Client: A glutamine on one of the target's helices stands out, with my nanobody's CDR2 gathered around it. The target is a type II toxin-antitoxin system VapC family toxin from Cutibacterium granulosum.

Target: MIVDTSAIVAVLRDEDDSAELEAKLRSATCLKISAATVLELAFVMRASGPGTVDAVVQQLGLRVLDVNDEHVKWARIGMEKYGRGSGSRAKLNLGDCFSYGAAMAVGEPLLFKGHDFVHTDVPQA

Starting nanobody: EVQLVESGGRLVRTGGSLRLSCAASGSTSTIFIIGWFRQAPGKEREVVALIFIRLNSPWHADFVKGRFTISRDNAKNTVYLQMNSLKPEDTAVYYCAAISSYDLLAYWGQGTQVTVSS

This is the structural model for those sequences.
């Protein structure tokens, strides 16, 4: 299972539907996250004190995936099909494209919250 | 708005033990991470131990694993740091910190001095 920033933030902030997302995180046999997604999370949580993001990654048991050529090829496909300016309702930003790319390259579903990925062909976790 | 008050910092000998306390008040229902950071003279502030409230689970930095234990008393909104096998390198101001679910900002206590002598 590939985890997007939106799912992590939703669980940490106790947003609506966070209980369902938390249950999926706990039930998964292997949680994975793109290294680019970890950087996006660090930006989002930049005011939470030094080292907090590393503690979150470790506590959730997230396996950090390197961003390789295959991930980038899929991220570029996601940008072309679903990025801003593509005409798609998804309107993926740069960070979303890395989560999309990781999920498609690895062949695993993506765990997310919100509307961006709903309008893509990424399998939902 | 979360207020944090640390206590328990003092001078101890190498190999000694000490327990720090942090009392939280205010909008405590918004806290989703709470724990301890430290800052030694001339060094950057660093995370020591955290409790992830939603997960009800502790996390400890590698440099304190096996020596320090974070715990929480839910009834009293109090977080403790049990520090055993203290070393001179543990000399620092220890800060309690709470991260709010509303804004992902850390709220800091004023700190408590721990000094470990040889």
């Amino acid at each position: 299972m590939i985890v997007d920033t939106s799912a992590i933030v939703a669980v940490l902030r106790d947003e609506d539907d966070s209980a369902e997302l938390e249950a999926k995180l706990r039930s998964a046999t292997c949680l994975k996250i793109s290294a680019a997604t970890v950087l996006e999370l660090a930006f989002v949580m930049r005011a939470s004190g030094p080292g907090t993001v590393d503690a979150v990654v470790q506590q959730l048991g997230l396996r950090v995936l390197d961003v390789n050529d295959e991930h980038v090829k899929w991220a570029r496909i996601g940008m072309e099909k679903y990025g801003r300016g593509s005409g798609s309702r998804a309107k993926l930003n740069l960070g979303d494209c890395f989560s999309y790319g990781a999920a498609m390259a690895v062949g695993e579903p993506l765990l997310f919250k919100g509307h961006d990925f709903v309008h893509t062909d990424v399998p939902q976790a | 708005e979360v207020q944090l008050v640390e206590s328990g910092g003092r001078l101890v000998r190498t190999g000694g033990s000490l327990r720090l306390s942090c009392a939280a008040s205010g909008s405590t229902s918004t806290i989703f991470i709470i724990g301890w950071f430290r800052q030694a003279p001339g060094k950057e502030r660093e995370v020591v131990a955290l409790i992830f409230i939603r997960l009800n689970s502790p996390w400890h930095a590698d440099f304190v694993k096996g020596r320090f234990t974070i715990s929480r008393d839910n009834a009293k909104n109090t977080v403790y740091l049990q520090m055993n096998s203290l070393k001179p390198e543990d000399t620092a101001v220890y800060y309690c910190a709470a991260i709010s679910s509303y804004d992902l900002l850390a709220y800091w206590g004023q700190g408590t001095q721990v000094t470990v002598s040889s």

Consultant: That is Gln59, numbering each chain sequentially rather than by an antibody scheme. Both the structures and the binding outcomes here are computed, not measured. Each round compares a binder mutation with the parent, the best design so far.

Client: Binder Ser57 hydrogen-bonds to that glutamine. How does S57T stack up against the parent?

Consultant: Roughly level in the predictions, so serine stays. Threonine keeps both the hydroxyl and the bond.

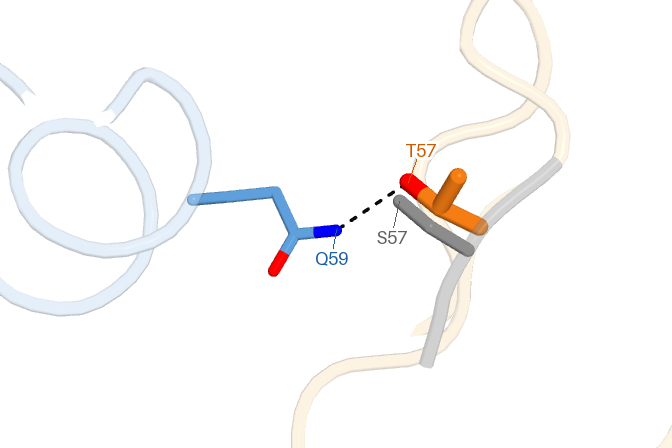
S57T beside target Gln59, with the old side chain gray, the new one orange and target residues blue. Each close-up shows one of several predicted models, with close polar atoms joined by dashes; the description keeps to bonds found in a majority of the models.

Client: Leu50 in CDR2 grazes target Thr52 and Ala55. Does L50D lose affinity?

Consultant: Yes, predicted affinity drops sharply, and no reliable complex emerges. Burying a charge here is probably costly.

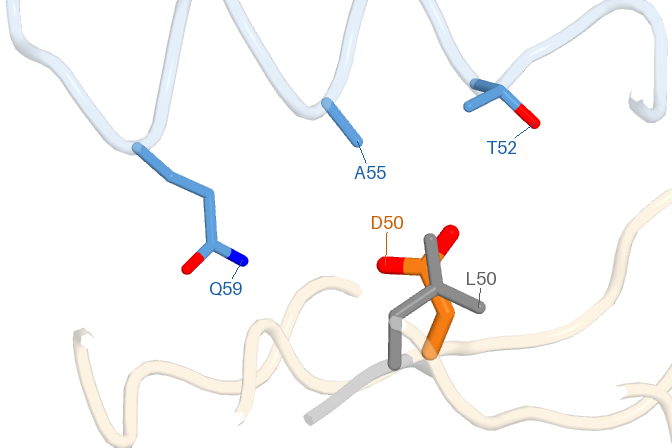
L50D with target Thr52, Ala55 and Gln59.

Client: Leu104 in CDR3 rests against target Arg13. Before I order L104T, does it hurt binding?

Consultant: No, it's predicted to be essentially neutral, and leucine stays. Threonine only brushes target Arg13, Val44, Ala47 and Ser48, suggesting that leucine's packing is dispensable.

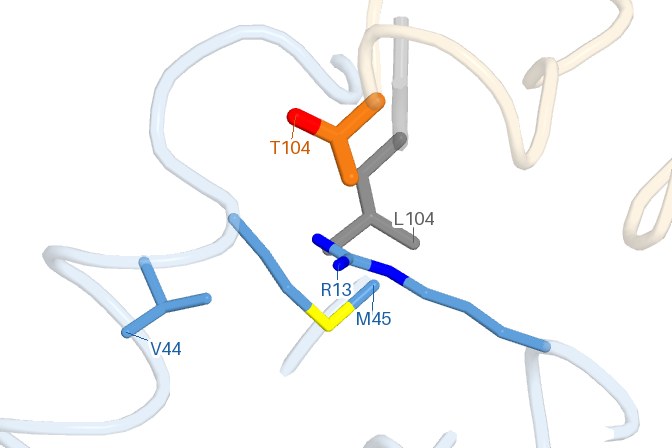
L104T with target Arg13, Val44 and Met45.

Client: Phe52 in CDR2 lies against the target helix at Ala55, Val56 and Gln59. Is F52Y a gain-of-affinity mutation?

Consultant: No, it greatly reduces predicted affinity, leaving no dependable placement. The added hydroxyl may suit this largely nonpolar patch poorly.

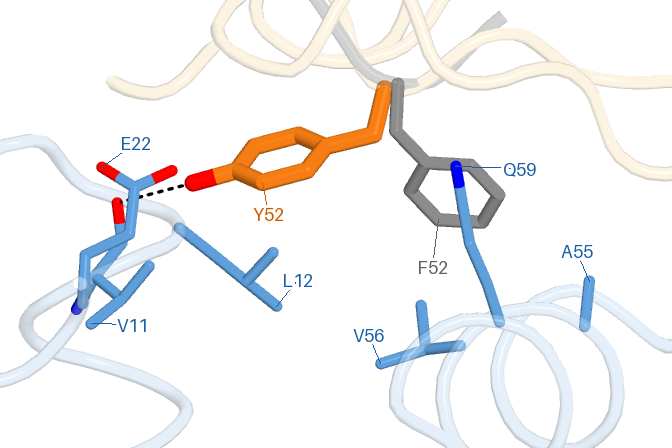
F52Y with target Leu12, Ala55, Val56 and Gln59.

Client: Is that same helix contact likely to be reinforced by F52H?

Consultant: No, binding is predicted to be badly undermined, and the geometry is uncertain. Histidine is smaller and more polar, so an aromatic ring alone seems insufficient.

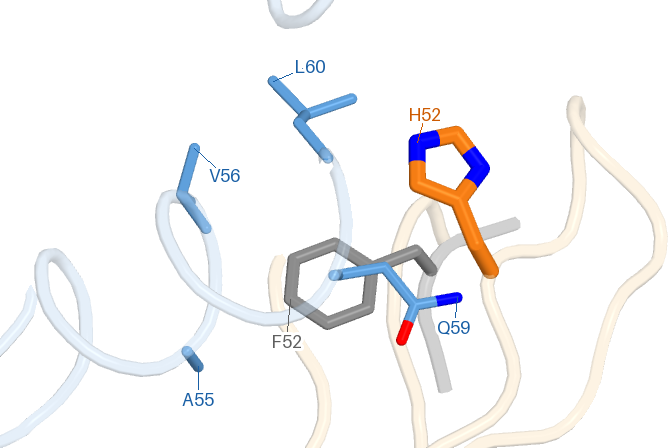
F52H with target Ala55, Val56, Gln59 and Leu60.

Client: Ser100 in CDR3 has no consistent target contact. How does S100G compare with the parent?

Consultant: About level as modelled, so it isn't kept. Glycine has no lasting contact either. Binder Phe32, Leu55 and Leu104 gain contacts while Ser101 loses its backbone bond to target Arg13, changes that may offset each other.

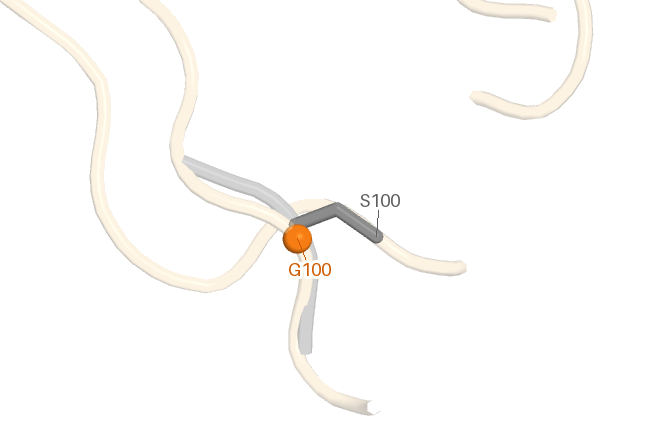
S100G, with no target residue near enough to draw.

Client: Arg54 in CDR2 forms salt bridges with target Asp14 and Glu22 and a hydrogen bond with Ser18. Does R54S lose affinity?

Consultant: No, it gains predicted affinity and becomes the parent. Serine still sits against target Asp14 and hydrogen-bonds to the backbone of Val11 and Leu12. A short polar group may fit better than a flexible arginine, which is costly to immobilize and desolvate.

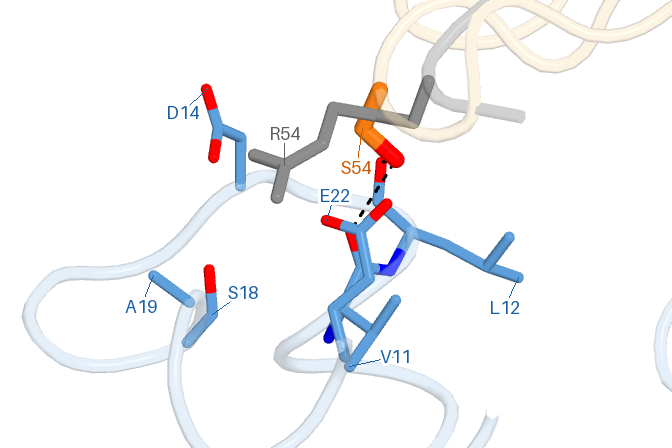
R54S with target Val11, Leu12, Asp14, Ser18 and Glu22.

Client: Back to binder Ser57 and its bond to target Gln59. Before S57H goes on the order sheet, does it hurt?

Consultant: Yes, predicted binding suffers. Histidine keeps that bond, while binder Pro58 loses its backbone bond to Gln59, though that loss need not be the cause.

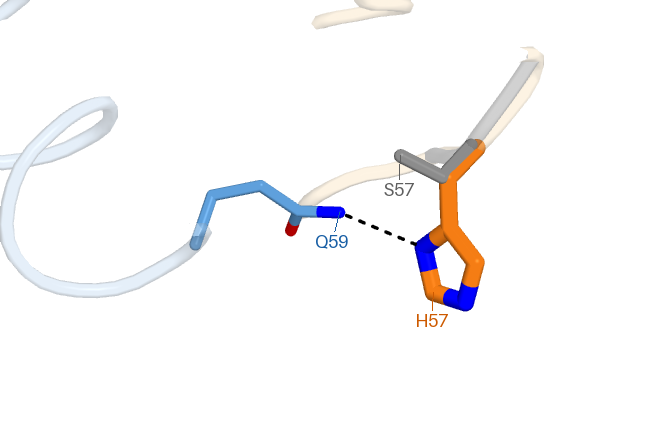
S57H beside target Gln59.

Client: Does F52E, replacing the ring against target Ala55, Val56 and Gln59, raise affinity?

Consultant: No, computed affinity falls steeply, with no trustworthy bound arrangement. Glutamate presumably sacrifices packing and puts charge on a greasy surface.

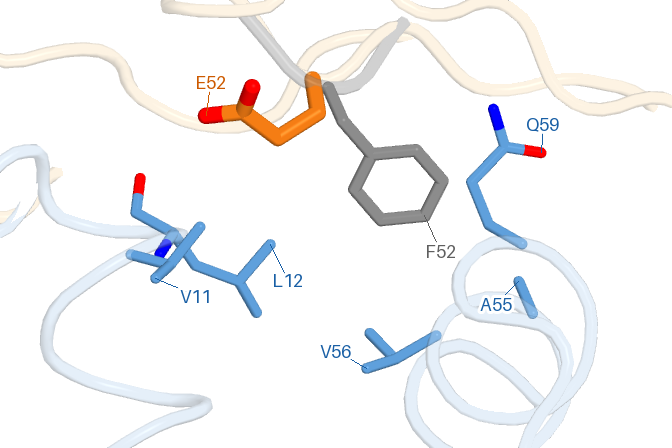
F52E laid onto the parent's pose, with target Leu12, Ala55, Val56 and Gln59.

Client: Ile99 in CDR3 contacts target Ser48. Is I99L likely to reinforce the interaction?

Consultant: No, the predictions leave it as is, and isoleucine stays. Leucine also meets Ser48. Binder Ala106 loses its contacts with target Ala47 and Ser48, at no evident cost.

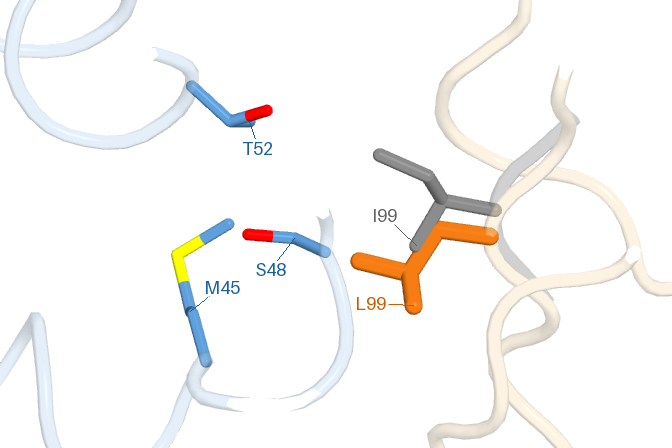
I99L with target Met45, Ser48 and Thr52.

Client: Leu105 in CDR3 just skims target Ala47. How does L105R stack up?

Consultant: Ahead of the parent in predicted binding, so it is carried forward with R54S. Arginine lies against Ala47, its long stem perhaps reaching that loop while the charge stays in water.

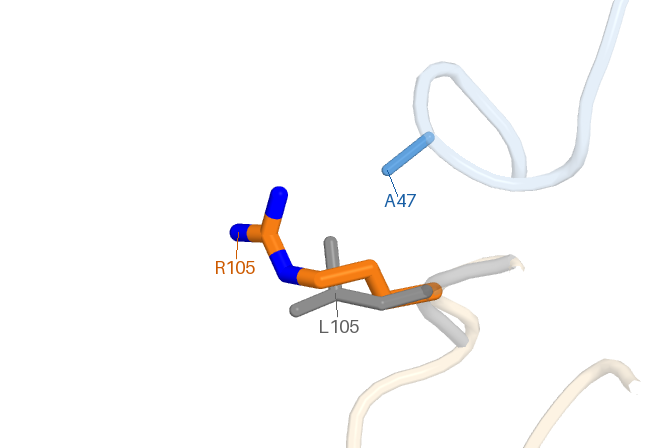
L105R beside target Ala47.

Client: Phe32 in CDR1 leans on target Leu12 and Arg13. Does F32M give up affinity?

Consultant: No, modelled affinity rises, and the mutation joins the parent. Methionine touches the same residues, and binder Ser54 loses its bond to target Leu12, so the contacts don't explain the gain. A flexible chain may simply settle better.

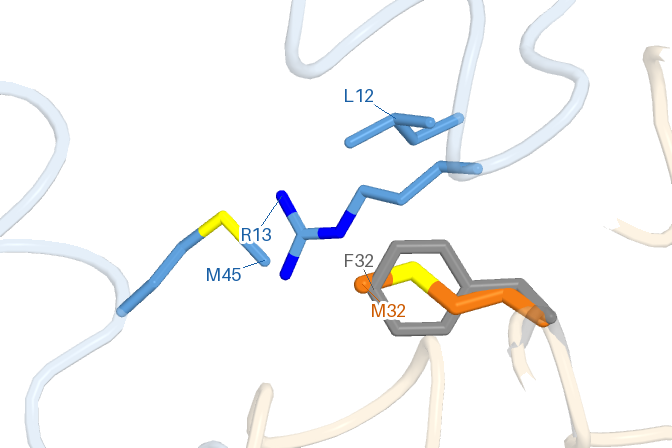
F32M with target Leu12, Arg13 and Met45.

Client: Ser101 in CDR3 touches target Arg13 and makes a backbone hydrogen bond with it. Before I order S101D, does it harm binding?

Consultant: No, it's computed to be neutral, and isn't kept. Both contacts persist; binder Leu50 gains packing with target Thr52, and binder Leu104 loses a backbone bond to target Ser48. The complementary charge apparently adds little.

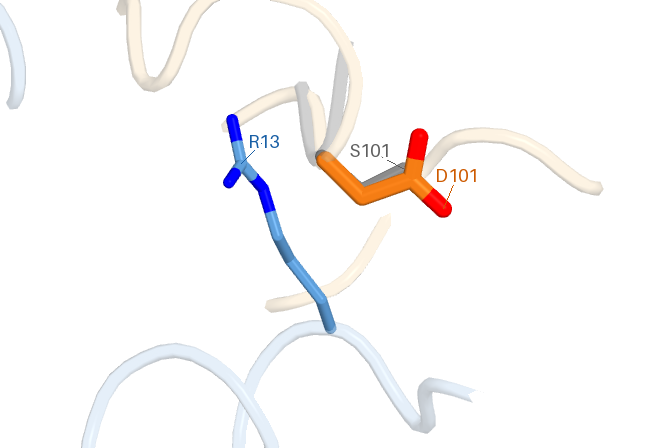
S101D beside target Arg13.

Client: Ala106 in CDR3 pairs backbone to backbone with target Ala47 and nestles against Ser48. Is A106N a gain-of-affinity mutation?

Consultant: No, it reduces predicted affinity. Asparagine keeps those contacts and adds a bond to the Ser48 backbone, but binder Ile99, Leu104 and Trp108 lose contacts with target Thr52, Ser48 and Gly49, respectively. The extra bulk probably displaces its neighbours.

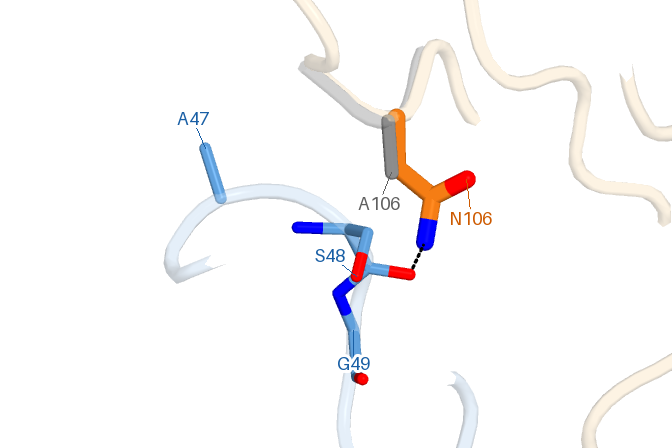
A106N with target Ala47, Ser48 and Gly49.

Client: Is S101K, at the serine touching target Arg13, likely to reinforce binding?

Consultant: No, binding is expected to stay as is, and the parent stands. Lysine keeps the packing and backbone bond. With either charge tolerated, the side chain seems to matter little.

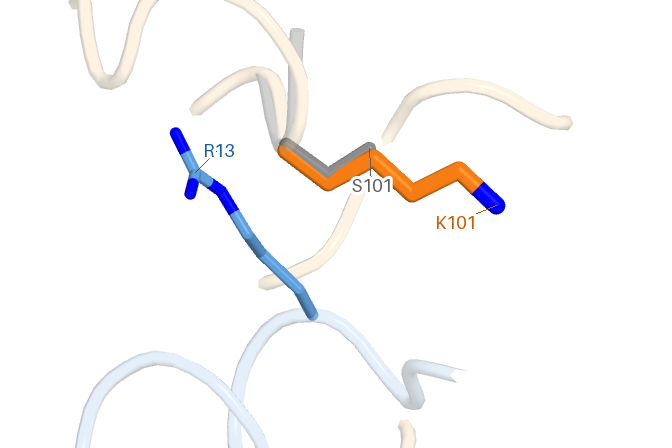
S101K beside target Arg13.

Client: Binder Phe52 now touches target Leu12 as well as Ala55, Val56 and Gln59. How does F52Y fare against this parent?

Consultant: Behind it in the predictions, though by less than before. Tyrosine packs against Leu12, Val56 and Gln59 and bonds to the backbone of Ala55 and Val56, while binder Pro58 loses its bond to target Gln59. The new bonds may not repay the cost of burying a hydroxyl.

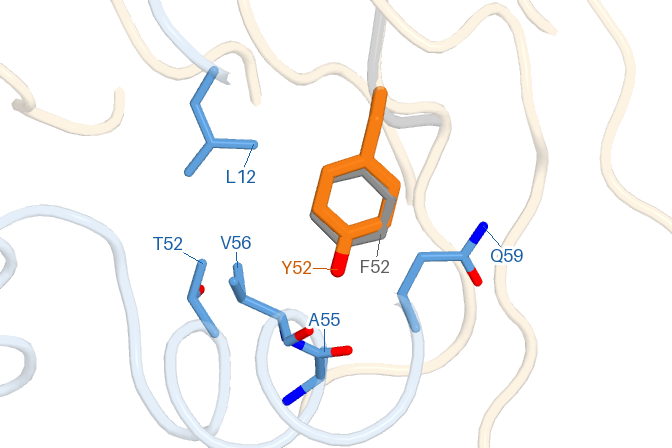
F52Y with target Leu12, Thr52, Ala55, Val56 and Gln59.

Client: S57K replaces the serine bonded to target Gln59. Does it lose affinity?

Consultant: No, predicted affinity is preserved, and the parent stays. Lysine gives up that bond and approaches the like charge of target Arg26. Binder Pro58 also loses its backbone bond, as with histidine, so that loss alone cannot explain histidine's setback.

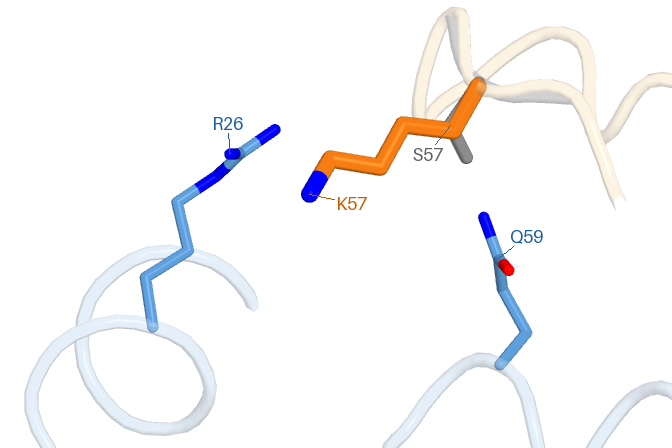
S57K with target Arg26 and Gln59.

Client: Which design is best overall?

Consultant: The one carrying R54S, L105R and F32M, which ranks far above the start in predicted binding and has a confidently modelled interface.

Its sequence: EVQLVESGGRLVRTGGSLRLSCAASGSTSTIMIIGWFRQAPGKEREVVALIFISLNSPWHADFVKGRFTISRDNAKNTVYLQMNSLKPEDTAVYYCAAISSYDLRAYWGQGTQVTVSS

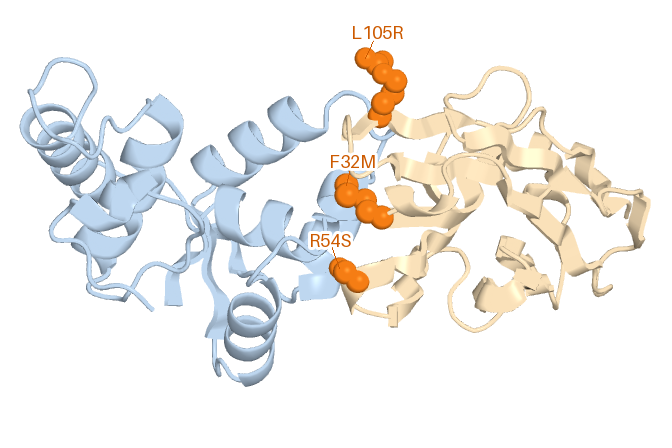
The whole final complex, target pale blue and binder pale orange, with side chains that differ from the start as orange spheres.

Client: So what does this target want from a binder?

Consultant: The predictions favor phenylalanine at binder position 52, against target Leu12, Ala55, Val56 and Gln59, with binder Ser57, Pro58 and Trp59 also gripping that helix. They prefer a small polar serine at binder 54 and a flexible, nonpolar methionine at 32, along the target stretch from Val11 to Asp14.

At the target's Ala47 to Gly51 loop, they favor a long arginine at binder 105 and a small alanine at 106. Framework Phe37, Val47 and Trp108 also cover this loop, though no mutation tests them. Binder positions 99, 100, 101 and 104 tolerate the changes tried.

The predictions argue against aspartate at binder 50, polar or charged replacements at 52, histidine at 57 and asparagine at 106. Overall, they seem to favor close fit over extra hydrogen bonds or salt bridges.